# Mutating an antibody Fv against a Brucellaceae cold shock protein

The target was a cold shock domain-containing protein from Brucellaceae.

Target sequence: MNMATGKVLLFHNGYGFIAAEPCNVFFHRSVIDGDTPKAGDTVRYDAVPSGMNSPKATSVRVIDPAVLAEAERVFGAS

Starting Fv, with each chain numbered sequentially: VH: QVQLVQSGAEVAKPGTSVKLSCKASGYTFTDYAIQWVKQRPGQGLEWIGTILLKYSYLGYAQKFQGKATLTADKSSKTVYMHLSSLASEDSAVYYCARAKDTIFTSLAYWGQGTSVTVSS VL: DIVMTQSHLSMSTSLGDPVSITCKASQDIDNDLAWYQQKPGQSPRRLIYSASKRDIGVPDRFTGSGAGTDFTFTISSVQAEDLAVYYCQQSYDLPFTFGGGTKLEIK

The two are predicted to dock like this:
């Protein structure tokens, strides 16, 4: 499993990008599980290495903002 | 008025390389992907790859990985395609093209094409 | 990769007759399909996008239909200037592959 999290940079006309290092991750609407991502959302995703290509996600799931807020409150820097 | 103006015809020897250009105007250069398409004489269209600067995206069809390399120069609003290790099958017209709205849809704007001839 | 198949390499028709060109995708691509016309010596021109939407300046005789895997491009009354090769292309997933093309010939 290659599960990761990242912030959505854009989702428009069925295509999107997730902020990641060293390269942003491309995704298509066909790999979305659950809510439709929008810019600023945090998503959980799987990505495959693409050789010379920028990486592409094979699954994308929006993480509930309430879950993120609770995690930040409990584990965030003081 | 979106325009894509491509560099002039190339004649090259086998085993050498060429660098084709596609100069864009009439839009915010970094915000739209430039896609490249190959057409051999009397043949159909083949999708080569794409470059999108705003999100640092590069993508190539598997057939063209290692053959084609896409780069861009923001100051001149120009995308380049480098073709390496030229062979007879690389003789073709190469088009750059762009989607109408945003990132990746079908190709509304096309350059005039650049002919590459690899002579033996 | 998504394979786009145009089963007819060429088709002959008479002026004024209807003609339909088909394109089949190797998987469901929703309506992410375009049709291009390429006349001899010219760059391709997009005629139809999103399977059925006509581009600006495209005559009404050109229509597109279908969704999923099976798509059809129709010229309701063929004109002499319609002599061209017609290509479909999917924009569902990278790489954005083309069909092999169908050459329309006027008898």
């Amino acid at each position: 499993m290659n599960m990761a999290t990242g912030k959505v940079l854009l989702f428009h006309n069925g295509y999107g990008f997730i902020a990641a290092e060293p390269c942003n991750v491309f995704f298509h609407r066909s790999v979305i599980d659950g809510d439709t991502p929008k810019a600023g959302d945090t998503v959980r995703y799987d990505a495959v290495p693409s050789g010379m290509n920028s990486p592409k996600a094979t699954s994308v799931r929006v993480i509930d903002p309430a879950v993120l807020a609770e995690a930040e409150r409990v584990f965030g820097a003081s | 008025q979106v325009q894509l103006v491509q560099s002039g015809a190339e004649v090259a020897k086998p085993g050498t390389s060429v660098k084709l250009s596609c100069k864009a105007s009439g839009y915010t250069f970094t915000d739209y992907a430039i896609q490249w398409v190959k057409q051999r004489p009397g043949q159909g269209l083949e999708w080569i790859g794409t470059i999108l600067l705003k999100y640092s995206y590069l993508g190539y069809a598997q057939k063209f990985q290692g053959k084609a390399t896409l780069t861009a120069d923001k100051s001149s609003k120009t995308v380049y395609m480098h073709l390496s290790s030229l062979a007879s099958e690389d003789s073709a017209v190469y088009y750059c093209a762009r989607a109408k709205d945003t990132i990746f849809t079908s190709l509304a704007y096309w350059g005039q094409g650049t002919s590459v001839t690899v002579s033996s | 990769d998504i394979v786009m198949t145009q089963s007819h390499l060429s088709m002959s028709t008479s002026l004024g007759d209807p003609v339909s060109i088909t394109c089949k995708a190797s998987q469901d691509i929703d309506n992410d399909l375009a049709w291009y016309q390429q006349k001899p010596g010219q760059s391709p021109r997009r005629l139809i996008y999103s399977a059925s939407k006509r581009d600006i300046g495209v005559p009404d005789r050109f229509t597109g239909s279908g969704a999923g895997t099976d798509f059809t491009f129709t010229i309701s009354s063929v004109q002499a200037e319609d002599l061209a090769v017609y290509y479909c292309q999917q924009s569902y997933d990278l790489p954005f592959t083309f069909g092999g093309g169908t050459k329309l010939e006027i008898k």

Every structure and effect on binding described here was predicted by computer, not measured.

## Heavy-chain Y57Q

With heavy-chain Y57Q, predicted affinity fell. In CDR-H2, Tyr57 had rested against the target's Phe17, Phe26 and Ser54. Glutamine kept only Phe17 and added a hydrogen bond to the backbone of target Asn24, apparently a poor trade for the ring. The starting design remained the reference.

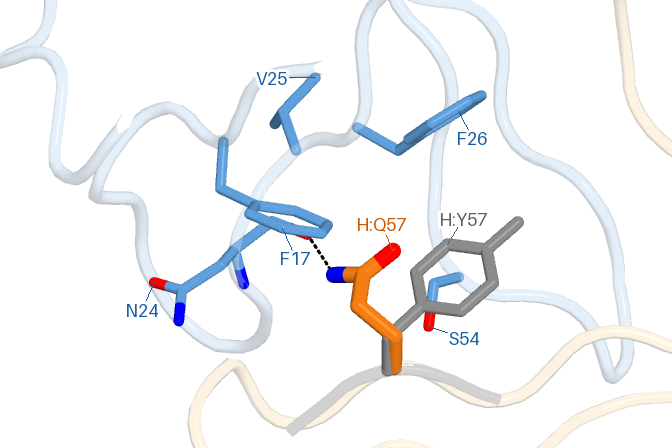
Heavy-chain Y57Q near target Phe17, Asn24, Phe26 and Ser54, with the old side chain gray, the new one orange and the target blue. Throughout, dashed lines are the polar contacts of just the one model drawn; a bond that most other predictions lack is treated as absent in the text.

## Heavy-chain Y57F and T102G

Heavy-chain Y57F and T102G together ranked level with the reference and were not kept. Phenylalanine preserved the tyrosine's contacts, suggesting the hydroxyl was dispensable, while CDR-H3 position 102 still only grazed target His12. Heavy-chain Ser56 gained a backbone hydrogen bond to target Ser54, and heavy-chain Ile103 lost target Phe17.

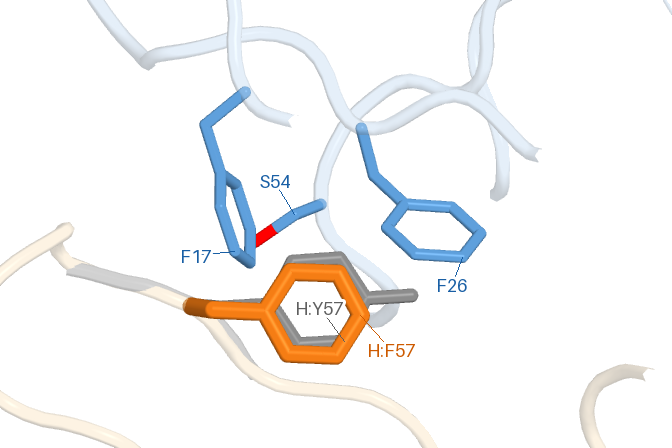
Heavy-chain Y57F beside target Phe17, Phe26 and Ser54.

## Heavy-chain D101N

Predicted affinity held steady with heavy-chain D101N, so the reference stood. This CDR-H3 aspartate had only brushed target Asn13, and the similarly sized asparagine brushed His12 and Asn13. The charge seemed to matter little in this setting.

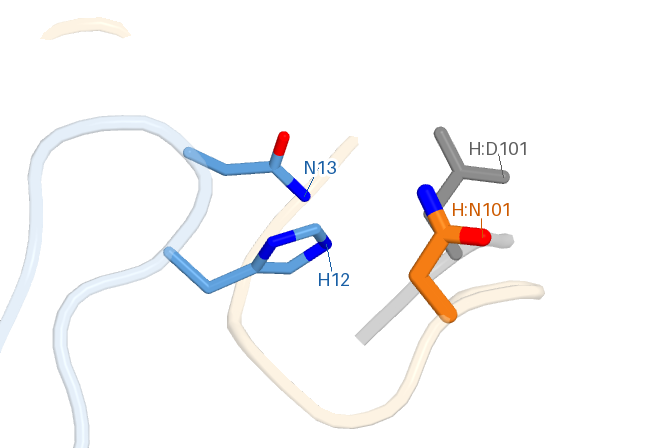
Heavy-chain D101N near target His12 and Asn13.

## Heavy-chain T102H

Heavy-chain T102H came out about even in the prediction and was set aside. Threonine had been at the fringe of target His12, and histidine found no lasting partner, so little was gained or lost.

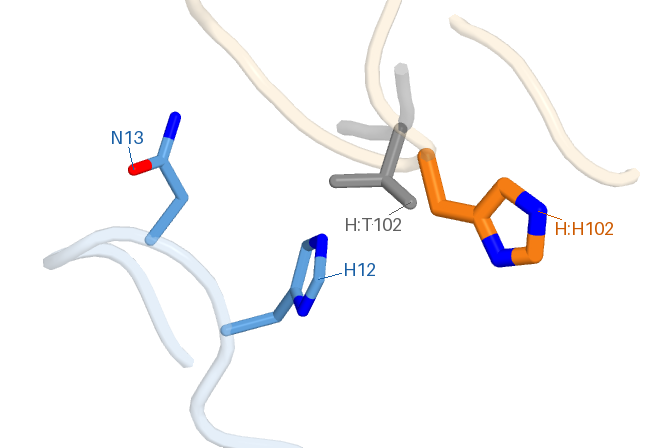
Heavy-chain T102H with target His12 and Asn13.

## Light-chain D32F

Light-chain D32F raised predicted affinity and became the reference. In CDR-L1, it exchanged a salt bridge to the target's helical Arg29 for faint contact with Asn13 and Arg29.

Light-chain Tyr92 gained a backbone hydrogen bond to target Tyr15 but lost Ser30, light-chain Asp93 settled against target His28, and heavy-chain Ser56 made a backbone hydrogen bond to target Ser54. The benefit may have come from these adjustments more than from the ring itself.

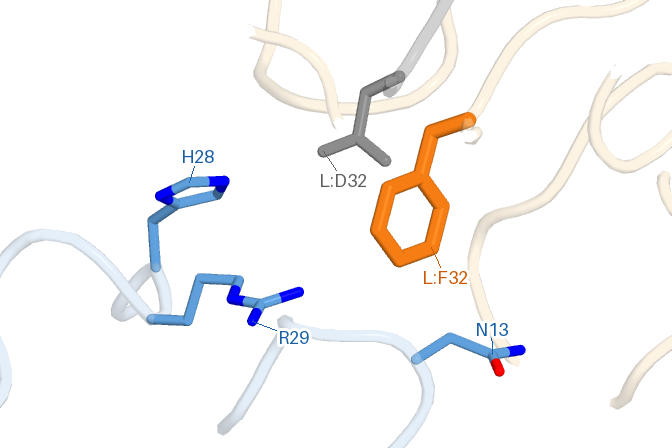
Light-chain D32F near target Asn13, His28 and Arg29.

## Light-chain D93S

Predicted affinity dropped sharply with light-chain D93S, which was discarded. The CDR-L3 aspartate had leaned on target His28 and formed a salt bridge with Lys56. Serine, shorter and uncharged, held neither, suggesting that this spot needed the aspartate's reach, its charge or both.

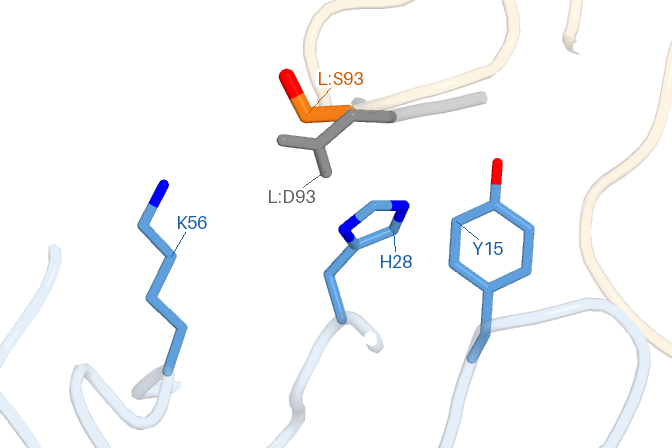
Light-chain D93S with target Tyr15, His28 and Lys56.

## Heavy-chain Y57W

Heavy-chain Y57W underperformed the reference in silico. Tryptophan retained target Phe17, Phe26 and Ser54 and added a hydrogen bond to the Pro55 backbone, while heavy-chain Thr102 reached target His12.

However, heavy-chain Ser56 and Asp101 lost the reference's hydrogen bonds to target Ser54 and Asn13, and heavy-chain Ile103 left target His12. The larger ring may have fitted only by unsettling other contacts.

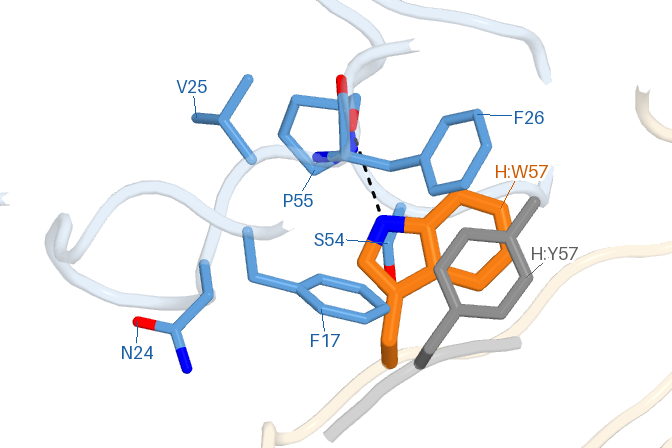
Heavy-chain Y57W among target Phe17, Asn24, Phe26, Ser54 and Pro55.

## Heavy-chain S56G and D101E

The variant combining heavy-chain S56G and D101E ranked worse. Glycine in CDR-H2 gave up the backbone hydrogen bond to target Ser54, and the longer glutamate lost the bond to Asn13. Heavy-chain Thr102 picked up Asn13, but heavy-chain Ile103 slipped off target His12 and Tyr15, and light-chain Tyr92 lost its bond to Tyr15. Either mutation could have been responsible.

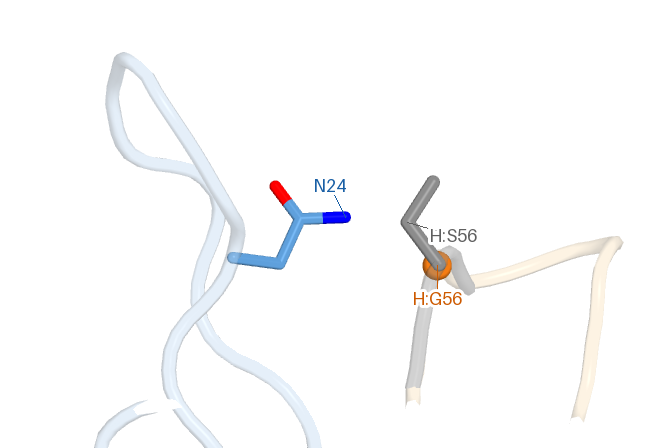
Heavy-chain S56G near target Asn24.

## Heavy-chain G59R and I103Y

Heavy-chain G59R with I103Y came out far behind in the prediction. Gly59 had skimmed target Asn53, while Ile103 had nestled among Leu10, His12, Tyr15 and Phe17. Both replacements added bulk, so crowding was plausible, but the complex could not be modelled reliably enough to tell.

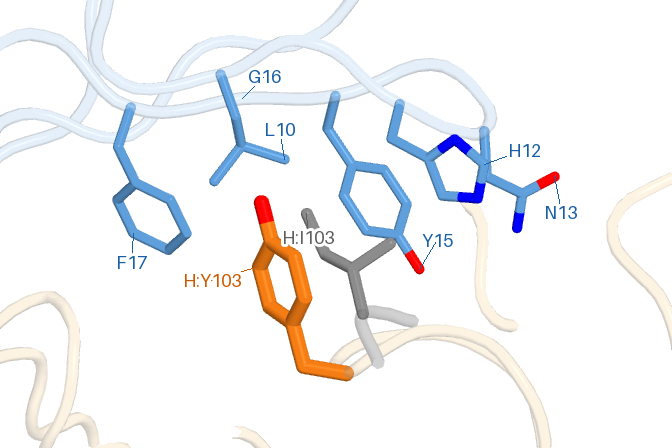
Heavy-chain I103Y with target Leu10, His12, Asn13, Tyr15 and Phe17.

## Heavy-chain Y55F and G59K

Predicted affinity decreased with heavy-chain Y55F and G59K. Like tyrosine, Phe55 in CDR-H2 lay against target Leu9, Leu10 and Phe17 and kept the backbone hydrogen bond to Asn24. Lysine made fuller contact with target Asn53 than glycine had. The only visible loss was heavy-chain Asp101's bond to target Asn13, leaving the decline largely unexplained.

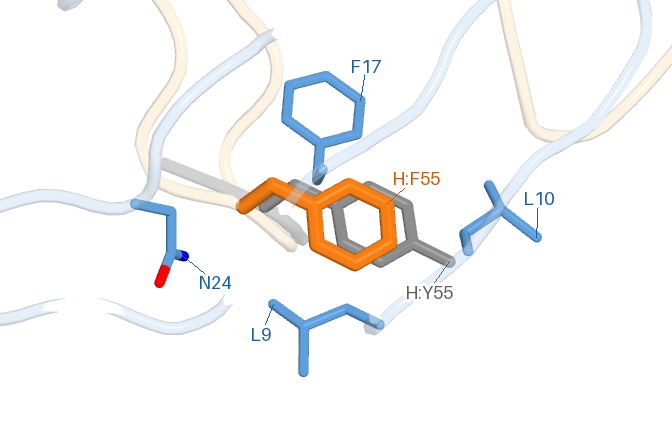
Heavy-chain Y55F beside target Leu9, Leu10, Phe17 and Asn24.

## Heavy-chain F104L and light-chain D93M

Pairing heavy-chain F104L with light-chain D93M ranked far worse, and no dependable binding arrangement emerged. Phe104 in CDR-H3 had met the target's aromatic cluster of Tyr15, Phe17 and Phe26, which a leucine might cover less well. Yet replacing Asp93, the partner of target His28 and Lys56, had already been costly alone, so the leucine's share was unknown.

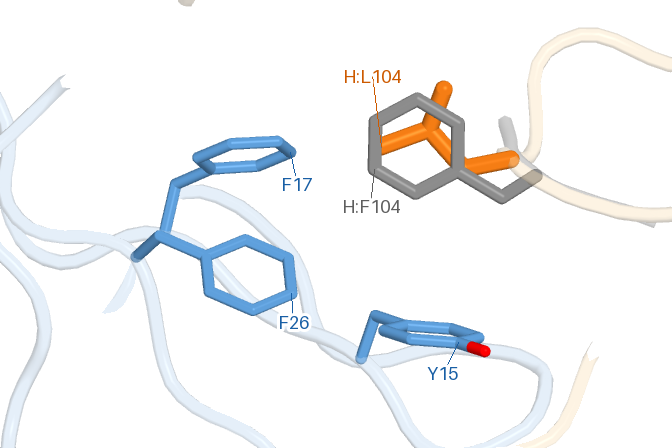
Heavy-chain F104L with target Tyr15, Phe17 and Phe26.

## Heavy-chain L58S and light-chain F32V

Heavy-chain L58S plus light-chain F32V lowered predicted affinity. Ser58 kept leucine's hydrogen bonding to target Ser54, which ran through the CDR-H2 backbone. Val32 still grazed target Arg29 but no longer Asn13. Both side chains shrank, though these small contact changes did not reveal which mattered.

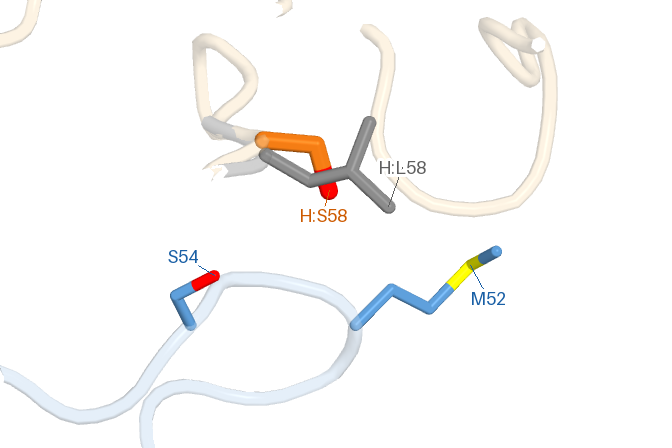
Heavy-chain L58S near target Met52 and Ser54.

## Heavy-chain D101W

Heavy-chain D101W came out behind in the prediction. Tryptophan lost the hydrogen bond to target Asn13 and made no stable contact in return. Alongside the asparagine and glutamate variants, this suggested that a short polar side chain suited this loop of the target.

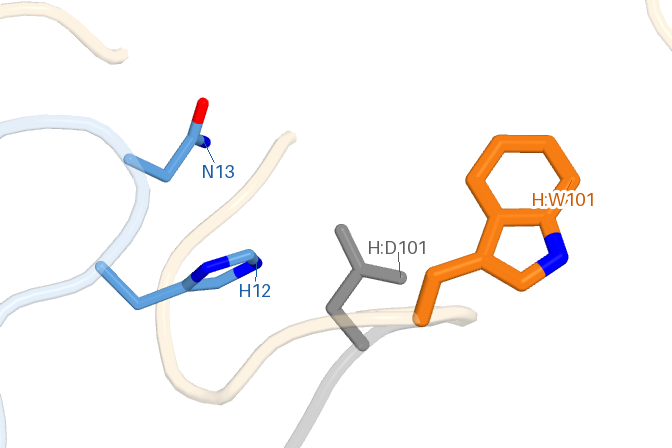
Heavy-chain D101W near target His12 and Asn13.

## Heavy-chain L52Y and T105V

Together, heavy-chain L52Y and T105V underperformed in silico. Tyrosine in CDR-H2 touched target Phe17 as leucine had, while valine in CDR-H3, lacking threonine's hydroxyl, drew back from target Asn13. Heavy-chain Ser56 also lost its bond to target Ser54. Added bulk at 52 or lost polarity at 105 could have accounted for the result.

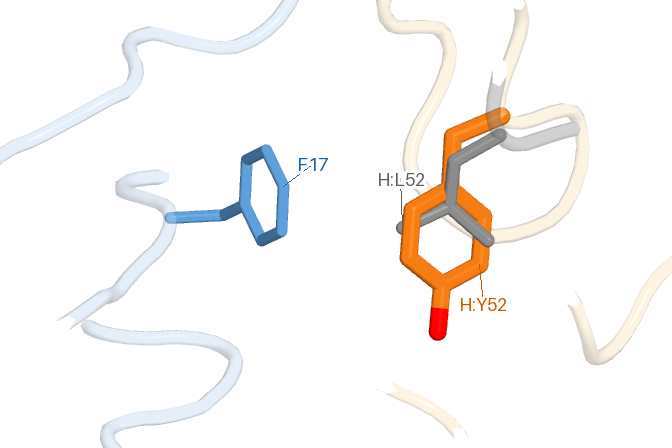
Heavy-chain L52Y beside target Phe17.

## Heavy-chain Y57D

Predicted affinity fell steeply with heavy-chain Y57D, and the modelled placement became unreliable. A short, charged side chain replaced the ring that had covered target Phe17 and Phe26. Carboxylates are costly to bury against nonpolar surfaces, which probably made this harsher than glutamine.

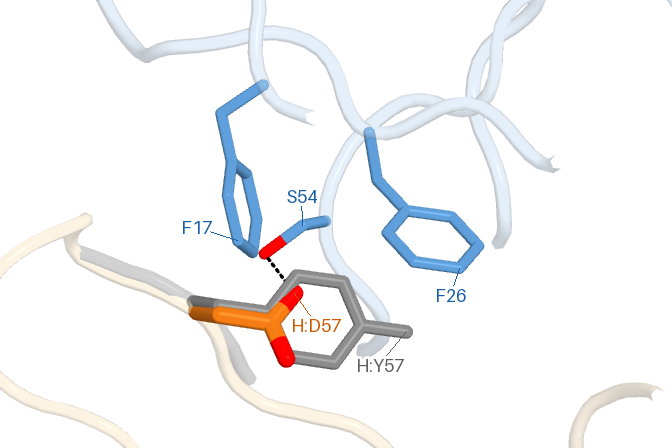
Heavy-chain Y57D with target Phe17, Phe26 and Ser54.

## Heavy-chain L52G

Heavy-chain L52G ranked worse than the reference. Removing the side chain ended its contact with target Phe17, and heavy-chain Ser56 again lost its bond to target Ser54. Leucine appeared both to cover the aromatic surface and to help position CDR-H2.

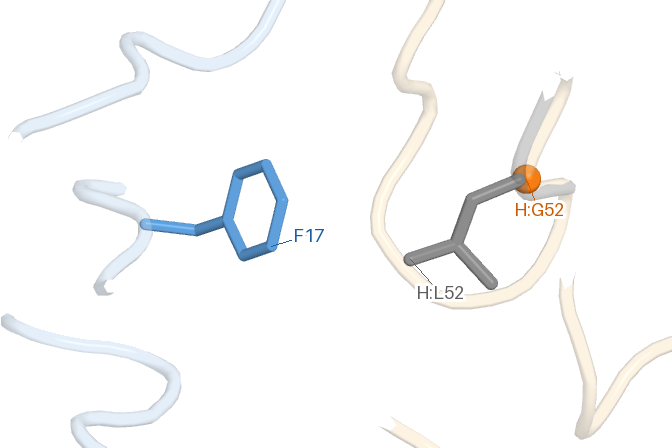
Heavy-chain L52G near target Phe17.

## Heavy-chain T102P and light-chain F96L

Heavy-chain T102P with light-chain F96L outperformed the reference in silico and replaced it. Proline, like threonine, had no persistent target contact, though it may have stiffened CDR-H3. In CDR-L3, Leu96 touched target Tyr15 more lightly than phenylalanine had, and light-chain Leu94 moved against that ring, perhaps using the freed space. Neither mutation was tested alone, so the gain belonged to the pair.

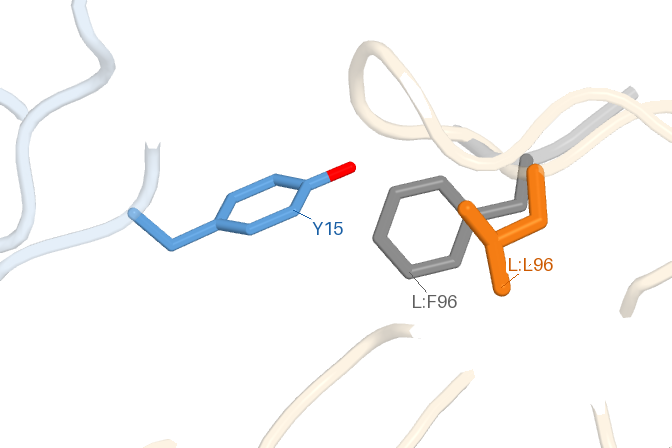
Light-chain F96L beside target Tyr15.

## Heavy-chain Y57F and light-chain F32D

Heavy-chain Y57F with light-chain F32D left predicted affinity about the same and was not adopted. Phe57 again preserved contact with target Phe17, Phe26 and Ser54. Phe32, by now resting against target Asn13 and Arg29, gave way to an aspartate that restored the Arg29 salt bridge. The earlier advantage of Phe32 may therefore have depended on its surroundings, unless Y57F offset its loss.

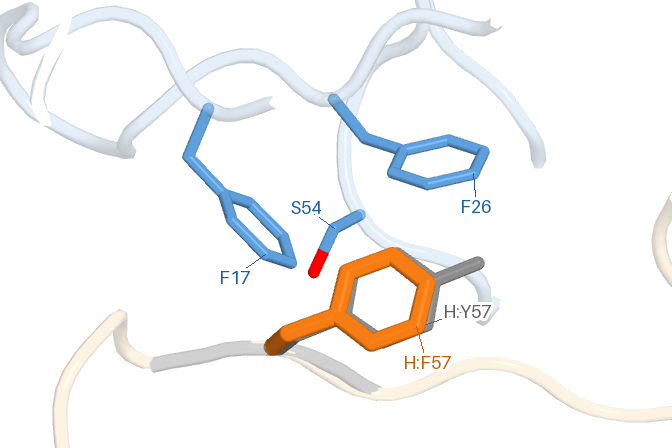
Heavy-chain Y57F against target Phe17, Phe26 and Ser54.

## The resulting design

The best design carried light-chain D32F and F96L and heavy-chain T102P. It ranked far better than the start, with moderate confidence in its predicted interface.

Final Fv: VH: QVQLVQSGAEVAKPGTSVKLSCKASGYTFTDYAIQWVKQRPGQGLEWIGTILLKYSYLGYAQKFQGKATLTADKSSKTVYMHLSSLASEDSAVYYCARAKDPIFTSLAYWGQGTSVTVSS VL: DIVMTQSHLSMSTSLGDPVSITCKASQDIDNFLAWYQQKPGQSPRRLIYSASKRDIGVPDRFTGSGAGTDFTFTISSVQAEDLAVYYCQQSYDLPLTFGGGTKLEIK

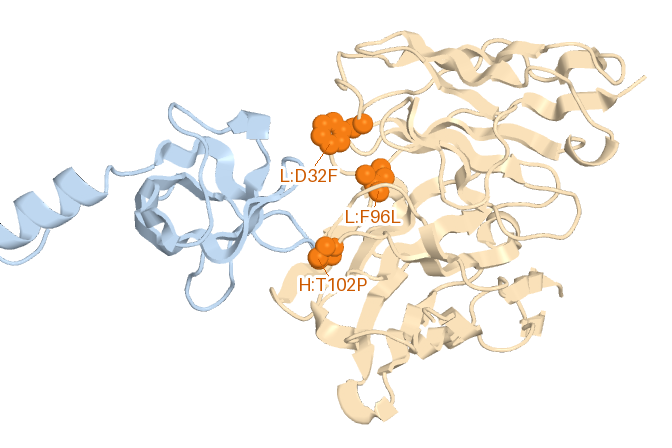
The final complex, with the target pale blue, the binder pale orange and the mutated side chains as orange spheres.

## What this target wants

The predictions favored nonpolar cover for the target's strand residues Tyr15, Phe17 and Phe26, supplied by heavy-chain Leu52, Tyr55, Tyr57, Ile103 and Phe104 and light-chain Leu94. Heavy-chain 57 did best with tyrosine or phenylalanine, and heavy-chain 52 with leucine. Backbone hydrogen bonds from CDR-H2 to target Asn24 and Ser54, and from CDR-L3 to target Tyr15 and His28, framed this patch.

At the edges, the predictions favored a short polar residue at heavy-chain 101 near target Asn13, and aspartate at light-chain 93 against target His28, although its Lys56 salt bridge was absent from the final model. Light-chain 32 could face target Arg29 with phenylalanine or aspartate, depending on context. Heavy-chain 102 was tolerant, and its proline helped when paired with light-chain Leu96.

The changes to avoid, by these predictions, were polar or oversized residues at heavy-chain 57, glycine at heavy-chain 52, bulk at heavy-chain 101 and serine at light-chain 93. Enlarging heavy-chain 59 or replacing heavy-chain Ile103 or Phe104 also looked risky, though those mutations were only tested in pairs.